The target was the bacterial FAD assembly factor SdhE.

Target sequence: MNTQAPEHVDDLRRRLMYQSDHRGTKEMDIILGRFARDYVPDFSAEELADYANVLQLNDVDLYNWVTGQATPPANVVTPVLRKLLDHQPFDR

Starting nanobody, numbered sequentially along the chain: QLQLVESGGGLVQAGGSLRLSCTASGSTAVMGWFRQGPGKEREFVAYIKLKFGSTYYADSVKGRFTISRDNAKNTLYLQMNSLKSEDTAVYYCAAKSLRNVGSTVWGKGTRVTVSS

All structures were predicted, and every effect on binding came from a computational assessment of the interface rather than from an experiment.

The first step made the change Y47Q at the start of the binder's CDR2. The tyrosine had hydrogen-bonded to the backbone of target L85, D86 and H87 and lain along D86 through F90. The variant scored far below the starting design, which remained the template. No reliable binding pose emerged, perhaps because glutamine could not replace the ring's broad surface.

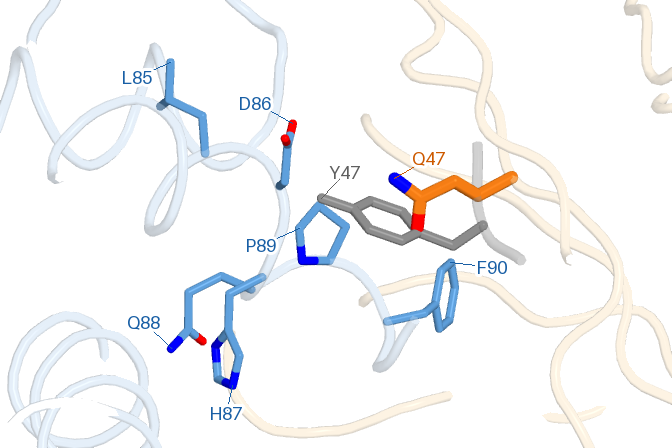
Y47Q is shown beside target L85 through F90, with the old side chain gray, the new one orange and target residues blue. Each close-up shows one of several predicted models, with close polar atoms joined by dashes; the description keeps to bonds found in a majority of the models.

Y47F removed only the hydroxyl from the same tyrosine, the group that had bonded to the target backbone. The modelled interface improved, and this variant became the template. Phenylalanine lost the hydrogen bonds but still covered target D86 through F90, suggesting that the ring mattered and that the bonds did not repay the cost of burying a polar group.

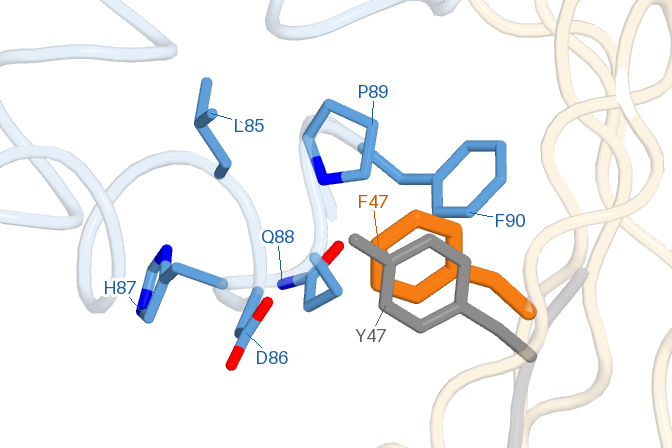
Y47F is shown against target L85 through F90.

At the base of CDR3, A95I replaced an alanine that only grazed target F90. This was predicted to diminish binding sharply and was not kept. The binder could no longer be placed with confidence; a branched side chain may have crowded the foot of the loop.

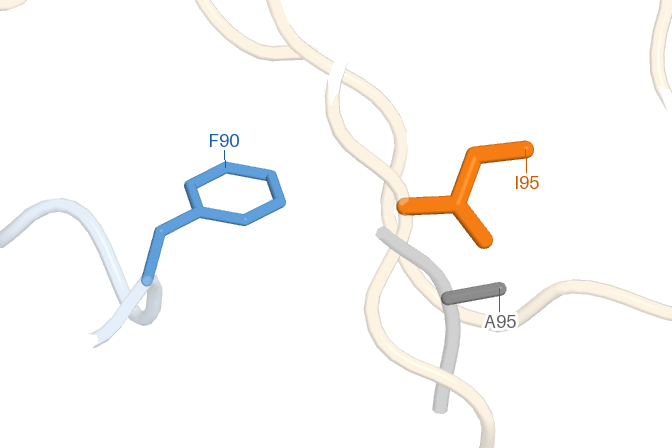
A95I is shown near target F90.

In CDR1, A29Y enlarged an alanine that had scarcely reached target T67 and Q69. The variant scored far above the template and replaced it. Y29 rested against target T67, which binder L98 now also touched while V30 lost that contact, and binder K51 gained a hydrogen bond to the backbone of target Q69. The ring probably filled open space and helped seat the neighboring loops.

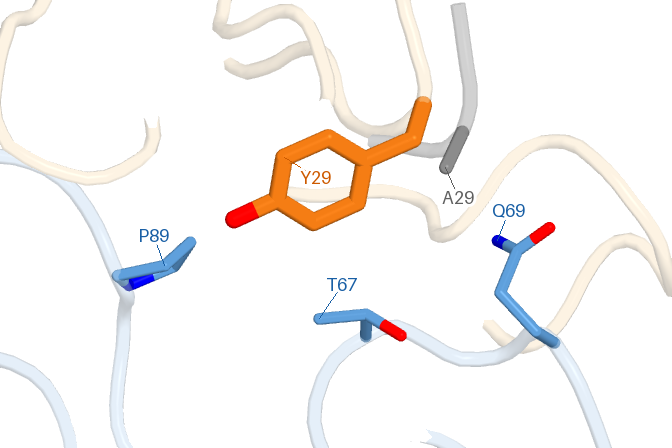
A29Y is shown with target T67, Q69 and P89.

Y29Q then exchanged the ring lying on target T67 for a flexible amide. The modelled interface deteriorated greatly, so Y29 stayed. Glutamine contacted target Q69 instead, and although binder K49 picked up T67, these contacts apparently could not substitute for an aromatic face.

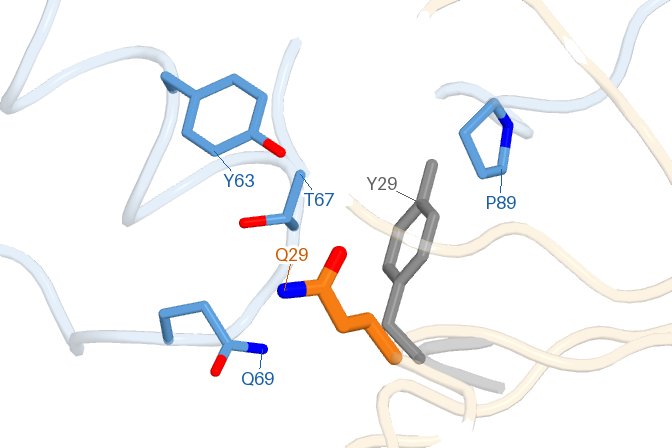
Y29Q is shown among target Y63, T67, Q69 and P89.

The next step, S103K, altered a CDR3 serine that only brushed target D91. Predicted binding was essentially unchanged, and the template was retained. Lysine formed no lasting contact with the target despite the nearby acid, probably because it remained in solvent.

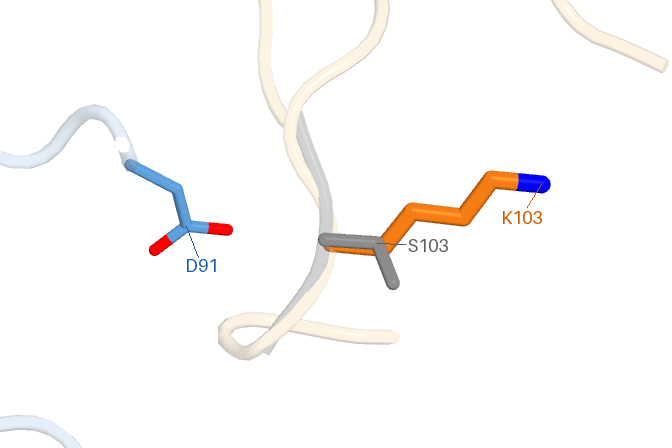
S103K is shown near target D91.

L98R put a charge where a CDR3 leucine had leaned on target T67 and Q69. It scored below the template and was set aside. Arginine hydrogen-bonded to Q69 but lost the leucine's packing, which suggested that a snug nonpolar fit was worth more here than an added polar bond.

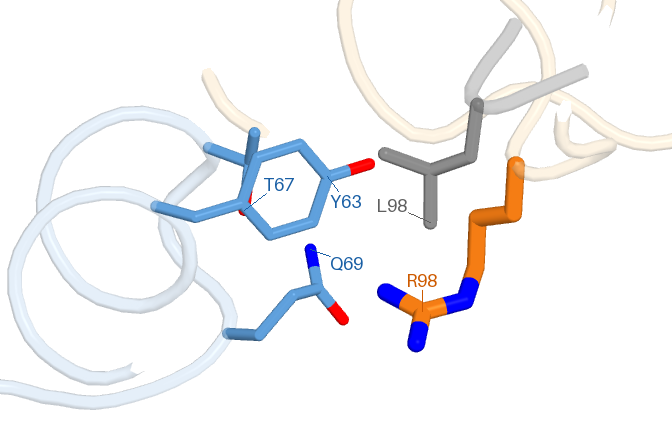
L98R is shown with target Y63, T67 and Q69.

On the strand following the CDR2 loop, Y56R replaced a tyrosine that lay against target D86. The variant scored about level with the template and was not adopted. Arginine kept that contact and added a salt bridge to D86, while binder F34 lost touch with target Q88. The cost of stripping water from the paired charges may have cancelled their attraction.

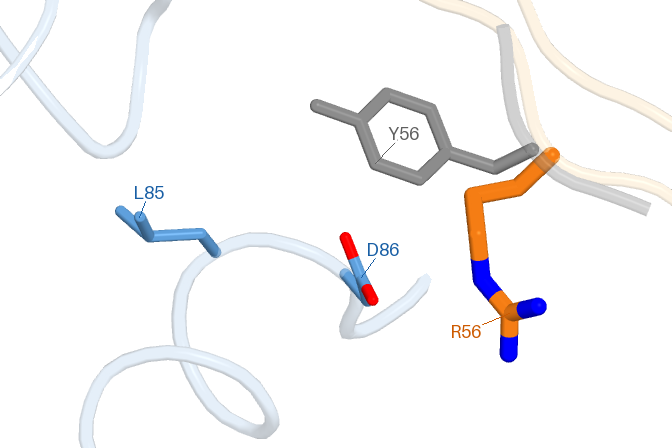
Y56R is shown beside target L85 and D86.

K51N shortened a CDR2 lysine that had both rested on target Q69 and hydrogen-bonded to its backbone. The change was predicted to diminish binding greatly, and K51 was kept. Asparagine bonded to the backbone of target G68 instead, and binder F34 lost its contact with target Q88. The shorter side chain probably lacked the reach to hold Q69.

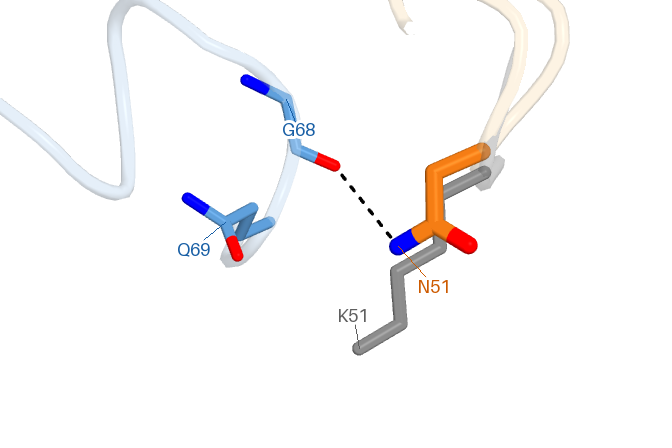
K51N is shown with target G68 and Q69.

Back in CDR3, K96L replaced a lysine that touched target P89 and F90 and formed a salt bridge with D91. The modelled interface held roughly steady, leaving the template as it was. Leucine retained the P89 and F90 contacts, binder V101 gained one with target I31, and the backbone of binder G102 hydrogen-bonded to target R34. Either these gains offset the lost salt bridge, or the bridge had contributed little.

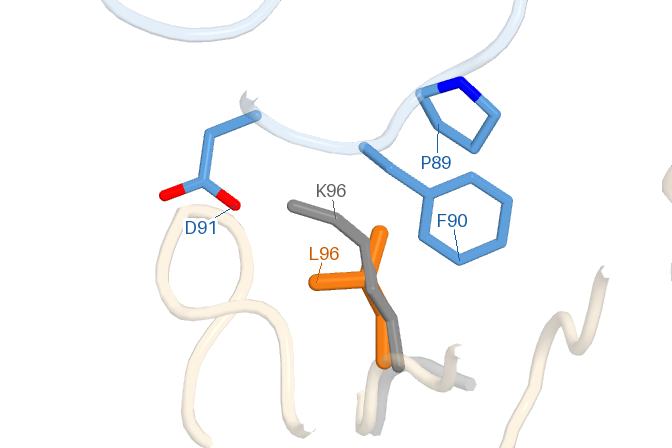
K96L is shown against target P89, F90 and D91.

K96S placed a much smaller residue at the same site, where lysine had engaged target P89, F90 and D91. This was predicted to boost binding and was carried into the template. Serine itself hardly reached F90, but binder V101 gained contacts with target I31 and Y63, and the bond from binder G102 to target R34 appeared again. Because leucine had shared most of these gains without benefit, serine's small size may have been what let CDR3 settle more comfortably.

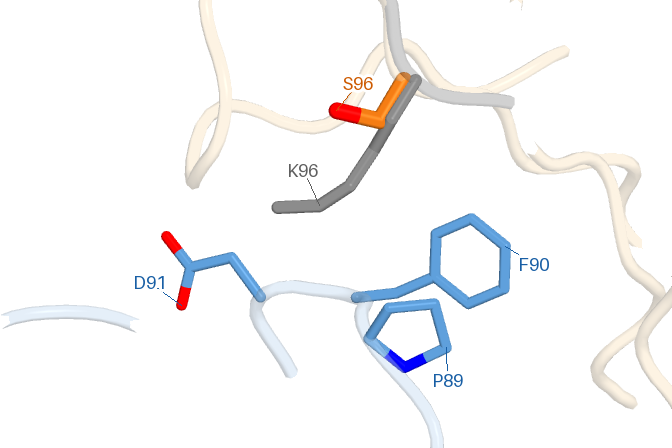
K96S is shown with target P89, F90 and D91.

V101Y enlarged the CDR3 valine that sat among the target's helical residues E27, I31 and Y63. The modelled interface deteriorated, and valine was retained. Tyrosine kept those partners and also reached target I30 and T67, so the contacts alone did not explain the result. The ring may have been too bulky to fit without strain.

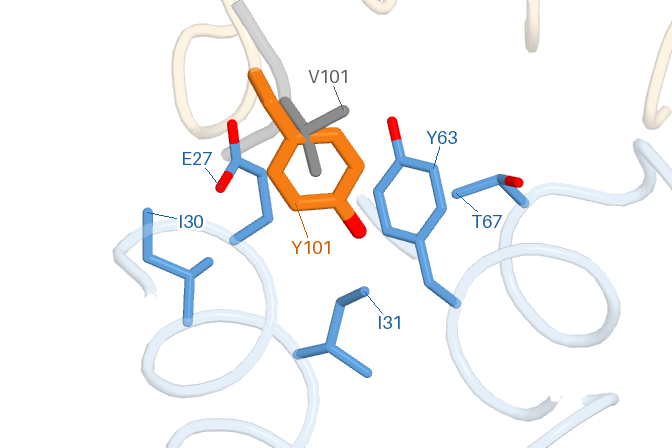
V101Y is shown among target E27, I30, I31, Y63 and T67.

With L98Y, a ring replaced the leucine spanning target T67 and Q69. The variant scored far below the template and was dropped. Tyrosine kept only the Q69 contact. Like arginine, it lost T67, suggesting that larger side chains fitted this spot poorly.

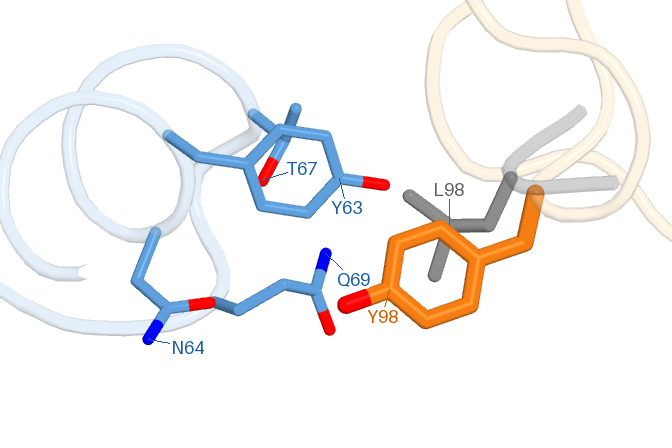
L98Y is shown beside target Y63, N64, T67 and Q69.

A95N introduced an amide in place of the alanine at the edge of target F90. Predicted binding was greatly diminished, and A95 remained. As with isoleucine, no dependable pose was found. That polar and nonpolar replacements fared alike pointed to a lack of room at the base of CDR3.

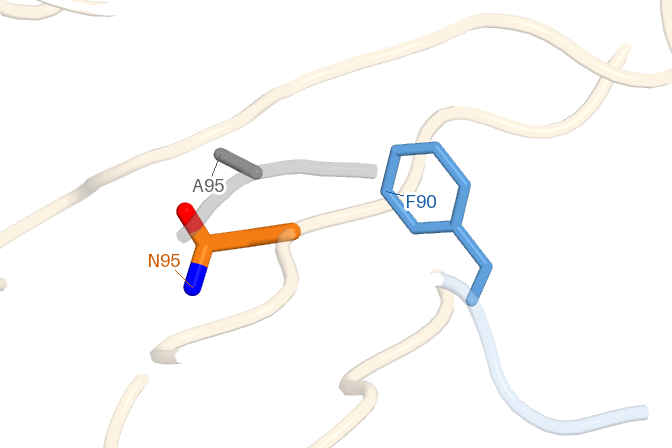
A95N is shown near target F90.

Late in CDR3, T104E replaced a threonine that lay on target F90 and hydrogen-bonded to the backbone of D91. The modelled interface deteriorated sharply, so the change was not kept. Glutamate preserved both interactions and formed a salt bridge with target R34, but it pressed its negative charge close to D91, and binder F47 lost contact with target F90. Repulsion and disturbed packing probably outweighed the new bridge.

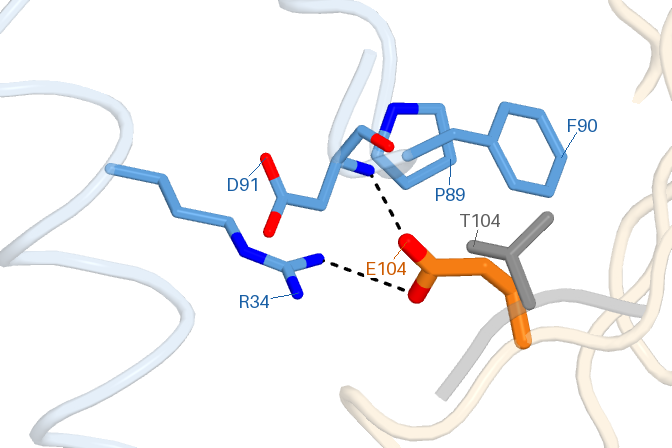
T104E is shown with target R34, P89, F90 and D91.

Y29N substituted a short amide for the CDR1 tyrosine resting on target T67. It scored far below the template, which stood. Asparagine only skimmed target T67 and Q69, although binder K49 gained a hydrogen bond to the backbone of target W65 and binder S96 moved against target F90. As with glutamine, loss of the ring was the likely cause.

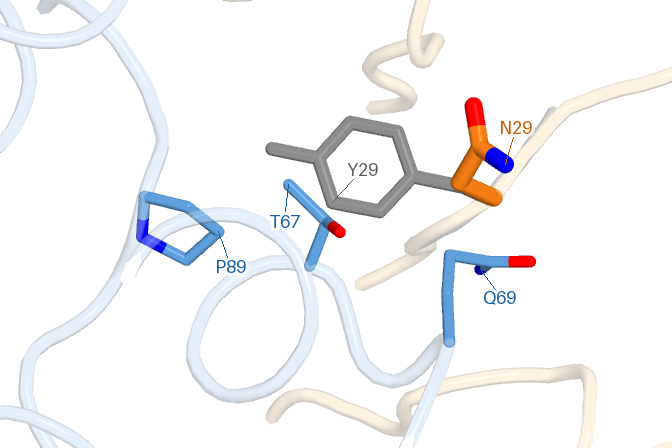
Y29N is shown near target T67, Q69 and P89.

The best design of the series combined A29Y, Y47F and K96S. It scored far above the starting design, and its interface was predicted with confidence.

Final sequence: QLQLVESGGGLVQAGGSLRLSCTASGSTYVMGWFRQGPGKEREFVAFIKLKFGSTYYADSVKGRFTISRDNAKNTLYLQMNSLKSEDTAVYYCAASSLRNVGSTVWGKGTRVTVSS

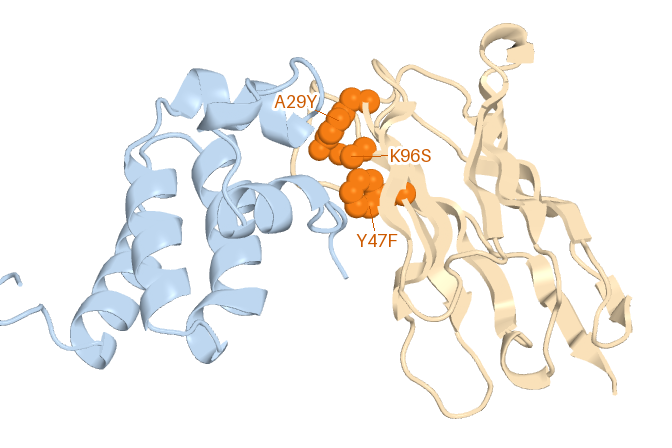
The final complex is shown with the target pale blue, the binder pale orange and the side chains that differ from the start as orange spheres.

Overall, the predictions favored a binder that covered the target's D86 to R92 stretch with largely aromatic and nonpolar side chains. Phenylalanine was preferred at binder position 47, with V30, F34, A94 and T104 joining it around target F90, and F44 and Y56 lying on target Q88 and D86. Along target T67 to A70, they favored an aromatic ring at binder position 29, leucine at 98 and a long lysine at 51, alongside the unvaried K49 and F52. Within CDR3, compact residues did best: alanine at 95, serine at 96, threonine at 104, and valine at 101 against target E27, I31 and Y63.

The predictions disfavored amides at binder positions 29, 47 and 51, added bulk at 95, 98 and 101, and a negative charge at 104 beside target D91. New positive charges at binder positions 56 and 103 made little difference. On this surface, side chains of fitting size and shape appeared to count for more than extra salt bridges or hydrogen bonds.